Client: The target is a DUF6957 domain-containing protein from Pseudomonas.

Target sequence: MTMELLPFFEMISLEGQSMAGASSRAASAIEQKLRASGKPWCAVSGWVLIDMVSPDGAVPLPEPMLPMIMYAHHVQIDNSHRLRGGDSVMSGFATSYNQDGVFETAGTIYILMGRGFRKEADASVVRAAQLRLSDTTLTS

Starting minibinder: SSKKEKKLEKNFEKFEKAYNEFVFEVLELFDSGLDPKEARKEAKKEFNKLEKTLDKLFADEDNSELFEQLRGQVRKDYKNFVDKLIEIEEEEEQ

This is the structural model for those sequences.
Amino acid sequence: MTMELLPFFEMISLEGQSMAGASSRAASAIEQKLRASGKPWCAVSGWVLIDMVSPDGAVPLPEPMLPMIMYAHHVQIDNSHRLRGGDSVMSGFATSYNQDGVFETAGTIYILMGRGFRKEADASVVRAAQLRLSDTTLTS
Amino acid sequence: SSKKEKKLEKNFEKFEKAYNEFVFEVLELFDSGLDPKEARKEAKKEFNKLEKTLDKLFADEDNSELFEQLRGQVRKDYKNFVDKLIEIEEEEEQ
């Protein structure tokens, strides 16, 4: 339904609490470490952290997932070779996040380059966005 | 979903790509070492391109309320994003 498009765009918009991410030097050091680990990683810019909220208060997720996702408007480097340079990406739920600009999910580590934002979004909007993007991310 | 909804969804995807290009170009400007005045001028050019793309993709759209809401959000994002980058750059130069 067309009403879902505006909530999605509002969710990924560049607004909210201003956040520092990784500097170029810090990001290079993180990348060097991650190459040794073998876990897929992705360096991104134009990112927003989205805390999921619900009118009921609780957002039930399996351990160790946190009710937080990340959307990035620009992928700089993707060592997994699944994303094209210049693509956007929405993460799965975080398993950890730190102030040094490392956002980790079960499958991927995201290096958050430069400055970004942190905001809240209703859980229904986040879940609809995940469904929408799962239908489209593999074909373009 | 109707054919009309599918067309709107496709146009929104094209808009998303254009918006993401806008974000990337602005970030590159502020990473390039341009003085903040020049960076704002160039960011405005990129924003004007984005607005033209929005107009083109939704030119025949029956749902004019959605189009105006998207335009409003794009303008708000431009102000929040670009003004914040300039503010940060000016503070770092002191």

Consultant: All structures and binding outcomes here are computational predictions, not measurements.

Client: The first trial puts asparagine in place of Leu8, tyrosine in place of Phe15 and tyrosine in place of Asn20, all in the binder's first helix. On the target, Leu8 touches Thr2 and Leu5, Phe15 touches Phe9, and Asn20 hydrogen-bonds to His73 and Ser88. What happens?

Consultant: Computed binding goes down sharply, with no reliable docking, so the starting design stays the template. Added polarity at greasy contacts or crowding at position 20 could be responsible.

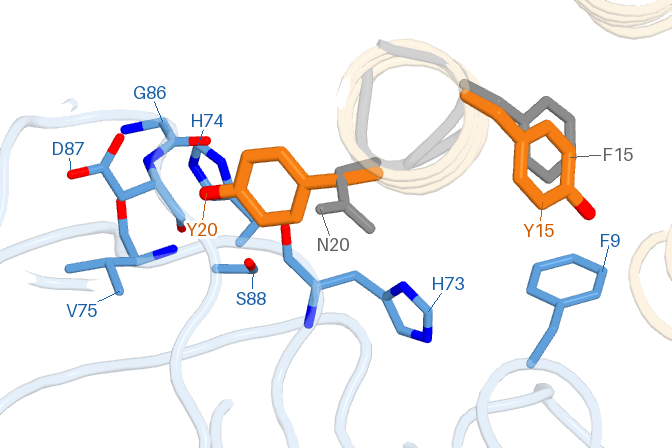
Tyr15 and Tyr20 overlaid on the template's pose near target Phe9, His73 and Ser88, with old side chains gray, new ones orange and target residues blue. These views use one predicted model apiece and draw its polar contacts as dashes; the text goes by what most predictions agree on, which may be fewer bonds.

Client: What about threonine in place of Glu9 and threonine in place of Leu66? Glu9 forms a salt bridge with the target's Arg132, while Leu66, in the third helix, grazes its Thr2 and Leu6.

Consultant: The pair comes out behind in the prediction. The binder docks differently, with Thr9 brushing target Ser80 and Arg82, and Thr66 hydrogen-bonding to the backbone of target Ser37. That shift obscures each replacement's role.

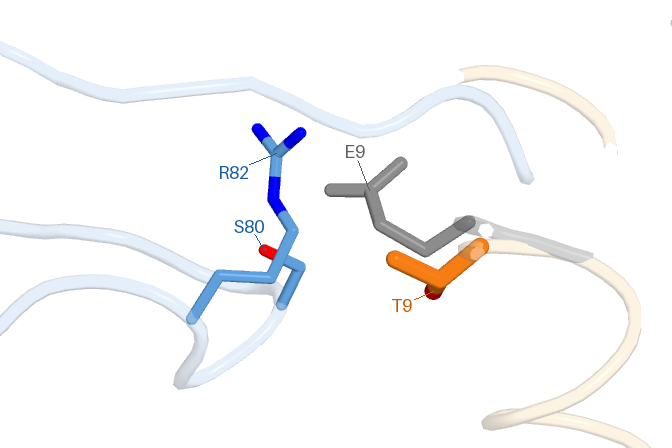
Threonine in place of Glu9 near target Ser80 and Arg82, with the old binder overlaid on the new pose.

Client: And methionine in place of Gln73, which rests on the target's Phe9?

Consultant: The predicted effect is neutral, and the template stands. Met73 lies against target Leu6, Phe9 and Glu10, so a flexible nonpolar chain seems to fit without adding an advantage.

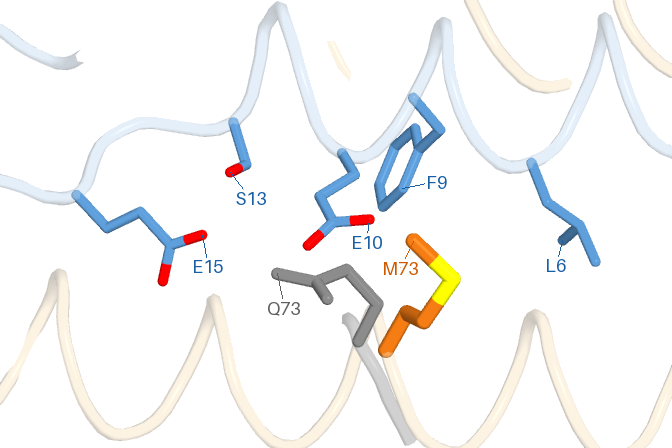
Methionine in place of Gln73 beside target Leu6, Phe9 and Glu10.

Client: Binder Glu16 lies against the target's Phe8 and pairs with its Arg132. How does aspartate in place of Glu16 fare?

Consultant: It underperforms badly in silico, yielding no trustworthy pose. Aspartate keeps the charge but is a carbon shorter, probably offering less nonpolar surface to the target's aromatic ring.

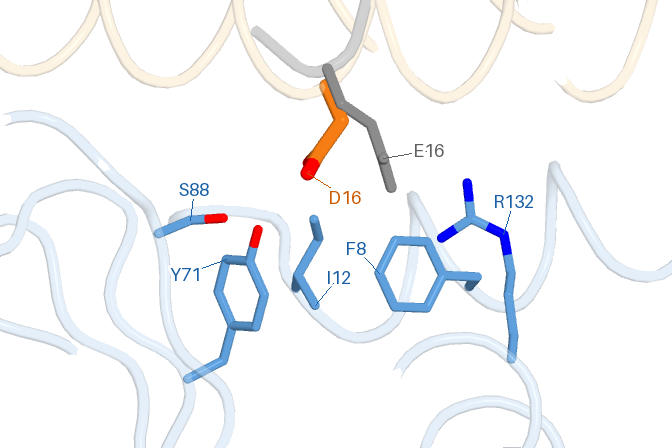
Aspartate in place of Glu16, overlaid on the template's pose near target Phe8 and Arg132.

Client: Next come phenylalanine in place of Tyr19 and arginine in place of Phe81. Tyr19 contacts target Phe9 and His73, and Phe81 contacts target Leu14.

Consultant: The predicted effect is negative. Phe19 keeps His73 but loses Phe9, and Arg81 still reaches Leu14, which binder Ile-sized neighbours do not replace as Val23 lets go of it. Thinner nonpolar packing may outweigh the hydrogen bonds gained elsewhere.

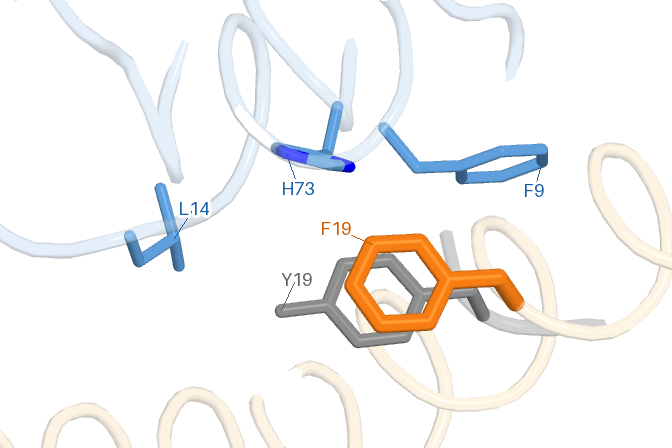
Phenylalanine in place of Tyr19 near target Phe9, Leu14 and His73.

Client: What of aspartate in place of Asn20, the hydrogen-bond partner of the target's His73 and Ser88?

Consultant: Computed binding goes up, and this becomes the template. Asp20 keeps both partners and adds target Tyr71, while binder Gln73 gains a hydrogen bond to the backbone of target Leu6. A compact carboxylate probably suits this cluster of hydrogen-bond donors.

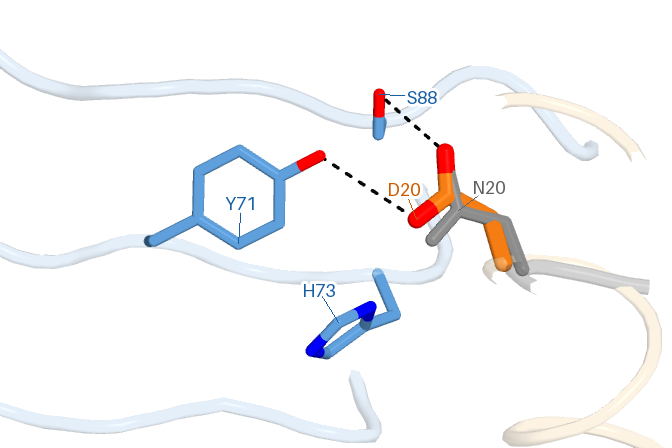
Aspartate in place of Asn20 among target Tyr71, His73 and Ser88.

Client: Then serine in place of Leu8 and isoleucine in place of Leu70? Leu8 now only skims target Met1 and Thr2, while Leu70 sits against target Leu6 and Phe9.

Consultant: That falls far behind in the prediction. Ser8 makes no lasting contact, Ile70 merely grazes Leu6, and Gln73 loses its backbone bond. Isoleucine's branch near the backbone may fit this patch poorly, though serine could share the blame.

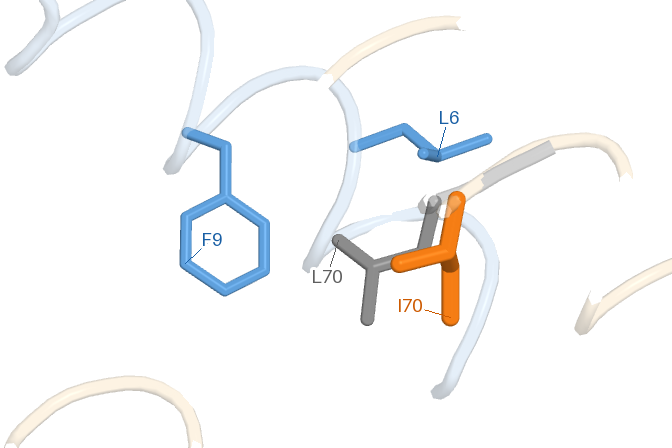
Isoleucine in place of Leu70 beside target Leu6 and Phe9.

Client: Consider histidine in place of Val23 and leucine in place of Phe24. Val23 touches the target's Leu14 and His73, and Phe24 its His74.

Consultant: Computed binding holds about level, so neither is kept. His23 adds target Ser13 and Leu24 adds target His73, but several third-helix contacts disappear. Gains and losses may cancel.

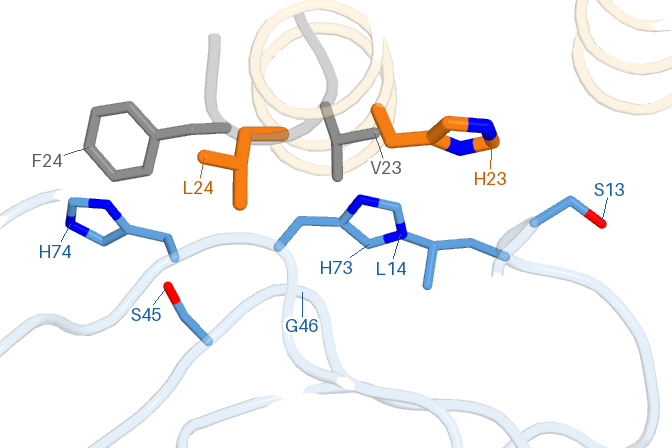
His23 and Leu24 near target Ser13, Leu14, His73 and His74.

Client: In this template, Glu9 has no stable contact with the target. What does leucine in place of Glu9 do?

Consultant: It underperforms in silico. Leu9 only brushes target Leu5, while binder Leu70 and Gln73 lose their packing and backbone bond, respectively, with target Leu6. The local contacts don't explain those distant losses.

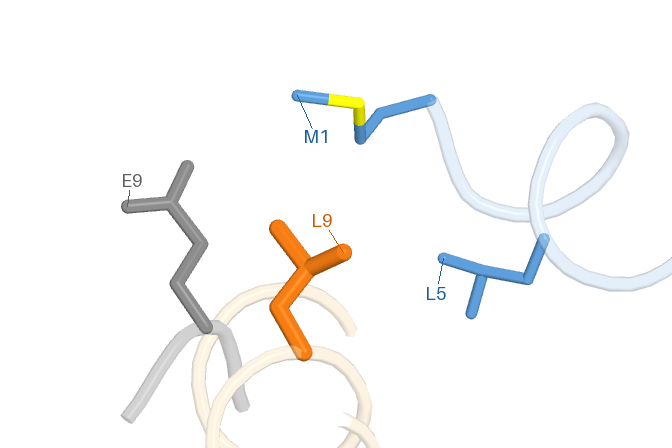
Leucine in place of Glu9 near target Met1 and Leu5.

Client: How about tryptophan in place of Glu16 and histidine in place of Asp20? Glu16 touches target Phe8, Phe9 and Arg132, and Asp20 bonds to target Tyr71, His73 and Ser88.

Consultant: The predicted effect is strongly negative, with no dependable complex. The rings may be too bulky here, and histidine also removes the carboxylate.

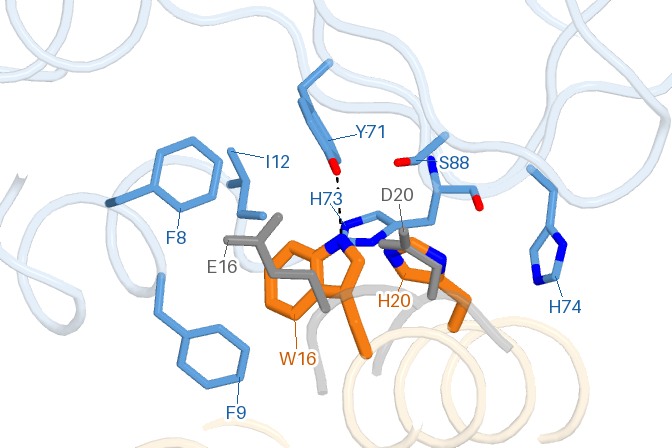
Trp16 and His20 near target Phe8, Phe9, Tyr71, His73 and Ser88.

Client: And tryptophan in place of Glu13, with lysine in place of Leu70? Glu13 scarcely reaches target Thr136, whereas Leu70 covers target Leu6 and Phe9.

Consultant: Computed binding goes down steeply, and no convincing pose emerges. A charge on that hydrophobic patch is a plausible cause, but tryptophan's part is unknown.

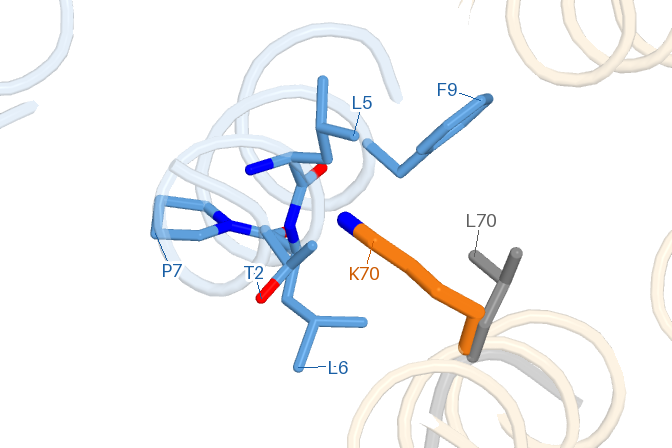
Lysine in place of Leu70, overlaid on the template's pose near target Leu6 and Phe9.

Client: Another trial combines alanine in place of Leu8, asparagine in place of Phe12 and aspartate in place of Glu16. On the target, Leu8 skims Met1 and Thr2, Phe12 meets Leu5, and Glu16 meets Phe8, Phe9 and Arg132.

Consultant: It comes out far behind in the prediction, without a credible docking. Asp16 was already damaging alone, and shrinking the other side chains probably strips away more nonpolar cover.

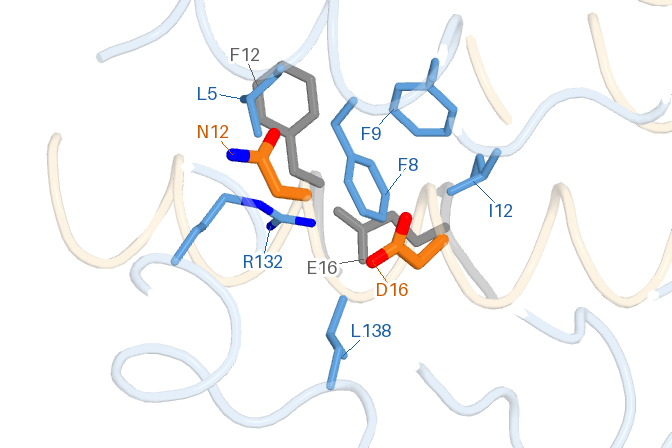
Asn12 and Asp16 overlaid on the template's pose near target Leu5, Phe8, Phe9 and Arg132.

Client: What about leucine in place of Tyr19, proline in place of Lys84 and isoleucine in place of Leu85? Tyr19 touches target Phe9 and His73, Lys84 lies on target Phe117, and Leu85 grazes target Arg115.

Consultant: This underperforms heavily in silico. Leu19 keeps both partners, but Pro84 loses Phe117 and, like Ile85, only brushes Arg115. Proline lacks a backbone amide hydrogen and may distort the third helix, though its effect isn't isolated.

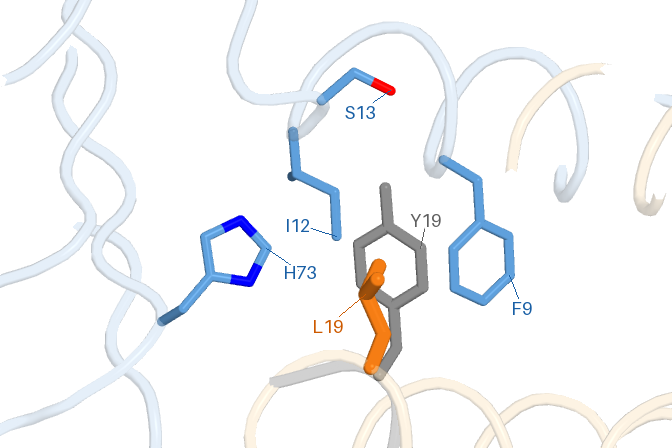
Leucine in place of Tyr19 near target Phe9, Ile12 and His73.

Client: Next are leucine in place of Phe24, tyrosine in place of Gln73 and arginine in place of Phe81. On the target, Phe24 touches His74, Gln73 touches Glu10 and bonds to the Leu6 backbone, and Phe81 touches Leu14.

Consultant: Computed binding goes down drastically, leaving no reliable pose. Leu24 and Arg81 each appeared in variants that still docked, which casts suspicion on Tyr73, perhaps too rigid and bulky there.

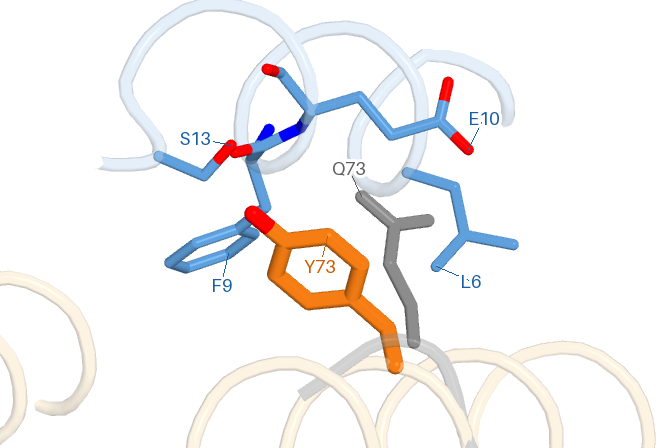
Tyrosine in place of Gln73 near target Leu6, Phe9 and Glu10.

Client: And methionine in place of Glu13, phenylalanine in place of Lys84 and methionine in place of Glu92? Glu13 grazes the target's Thr136, Lys84 rests on its Phe117, and Glu92 forms a salt bridge with its Arg115.

Consultant: The predicted effect is negative. Phe84 spreads across target Ser18, Arg115 and Phe117, but Met13 only skims target Arg132 and Met92 finds no steady partner. The extra packing may not repay the lost salt bridge and loosened hold on target Leu6.

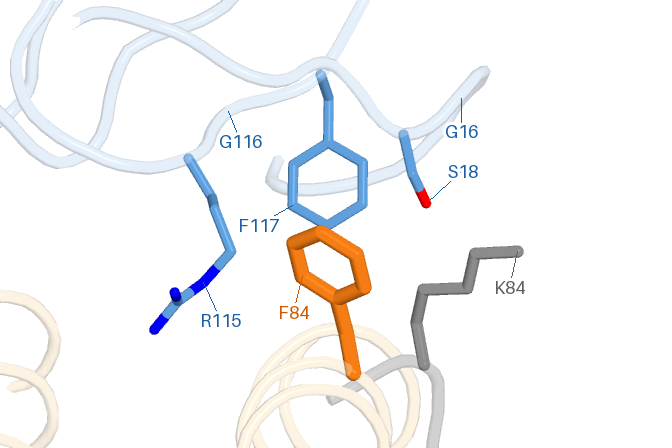
Phenylalanine in place of Lys84 beside target Ser18, Arg115 and Phe117.

Client: What follows from valine in place of Phe24, lysine in place of Val74 and lysine in place of Asn80? Phe24 touches target His74, Val74 has no steady partner now, and Asn80 hydrogen-bonds to target Glu15.

Consultant: The variant comes out ahead in the prediction, and all three enter the template. Val24 touches target His73 and His74, Lys74 lies along target Phe9 and bonds to its backbone, and Lys80 forms a salt bridge with Glu15. Lysine's reach and charge plausibly suit this acidic stretch, but the credit can't be divided.

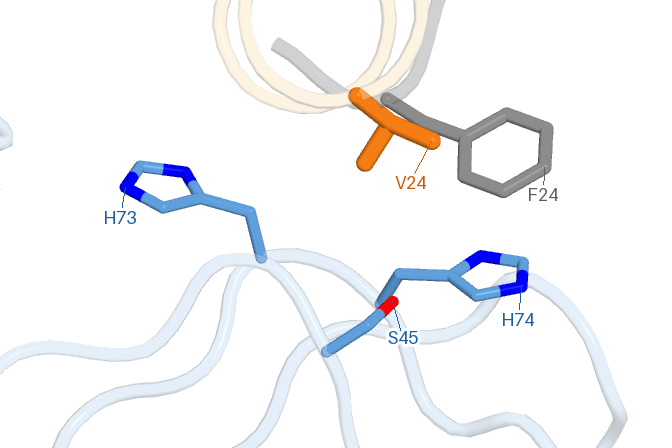
Valine in place of Phe24 near target Ser45, His73 and His74.

Client: On that template, how do aspartate in place of Glu16 and methionine in place of Leu27 fare? Glu16 still meets target Phe8, Phe9 and Arg132, and Leu27 touches target Leu14.

Consultant: They underperform severely in silico, with no believable docking. Every variant carrying Asp16 has done this, making it the likelier cause.

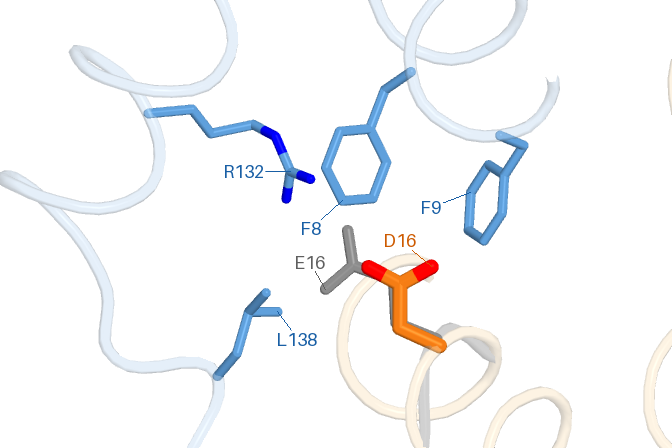
Aspartate in place of Glu16, overlaid on the template's pose near target Phe8, Phe9 and Arg132.

Client: And histidine in place of Tyr19, which now sits against the target's Ile12 and His73?

Consultant: Computed binding goes down. His19 touches target Phe9 and Ile12 but loses His73. The smaller, more polar ring probably fills this space less well.

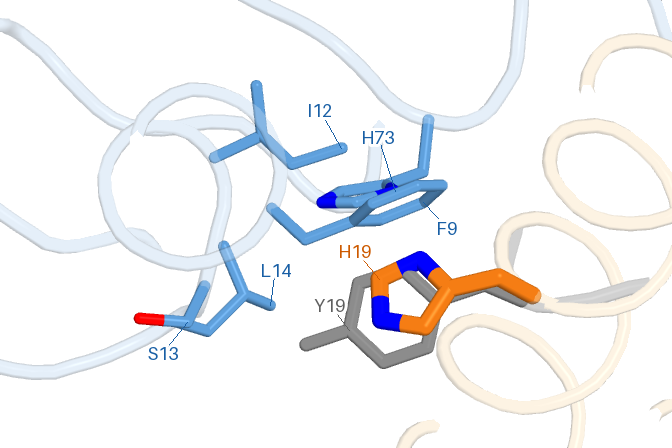
Histidine in place of Tyr19 near target Phe9, Ile12 and His73.

Client: What about leucine in place of Glu16 and isoleucine in place of Val23? Glu16 touches target Phe8 and Phe9 and pairs with Arg132, while Val23 touches target Leu14 and His73.

Consultant: This outperforms the template in silico, and both are kept. Leu16 holds both phenylalanines without the salt bridge, and Ile23 retains valine's partners. Nonpolar cover seems to matter more than charge at position 16, which fits the aspartate results, though Ile23 may contribute too.

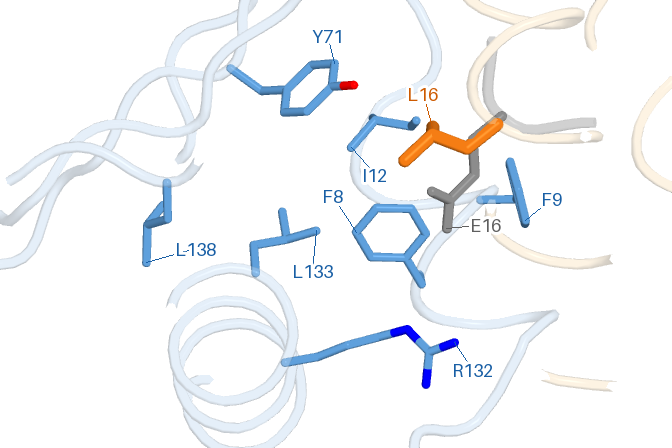
Leucine in place of Glu16 near target Phe8, Phe9 and Arg132.

Client: Which design is best overall?

Consultant: That one, far ahead of the start in predicted binding and with a confidently modelled interface. It carries Leu16, Asp20, Ile23, Val24, Lys74 and Lys80.

Final sequence: SSKKEKKLEKNFEKFLKAYDEFIVEVLELFDSGLDPKEARKEAKKEFNKLEKTLDKLFADEDNSELFEQLRGQKRKDYKKFVDKLIEIEEEEEQ

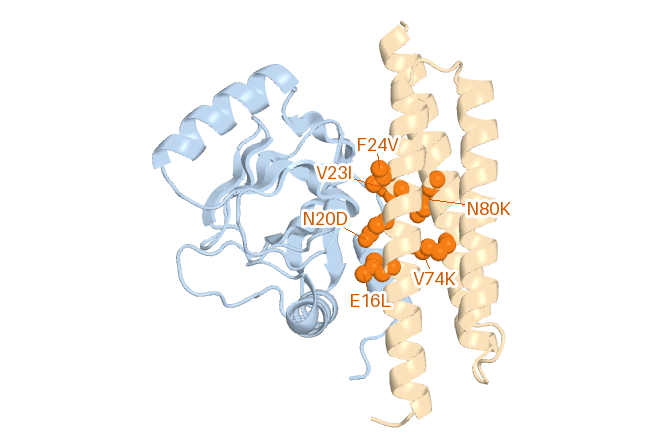
The whole final complex, with the target pale blue, the binder pale orange and side chains that differ from the start as orange spheres.

Client: So what does this target want from a binder?

Consultant: The predictions favor nonpolar cover for the target's helical patch of Leu5, Leu6, Phe8 and Phe9, supplied by binder Phe12, Phe15, Leu16, Leu66 and Leu70. Beside it, they favor tyrosine at binder position 19 and a compact carboxylate at 20, facing target Tyr71, His73 and Ser88. Binder Ile23, Val24 and Phe81 provide nonpolar packing around target Leu14, His73 and His74.

Along the third helix, they favor long polar side chains: Gln73 and Lys74 for the target's backbone, Lys80 for its Glu15 and Glu92 for its Arg115. Several of these preferences rest on grouped replacements.

They argue against aspartate at binder position 16, histidine at 19 and leucine at 9. More tentatively, they discourage rings at 20, tryptophan at 16, tyrosine at 73, lysine or isoleucine at 70, and proline within the third helix.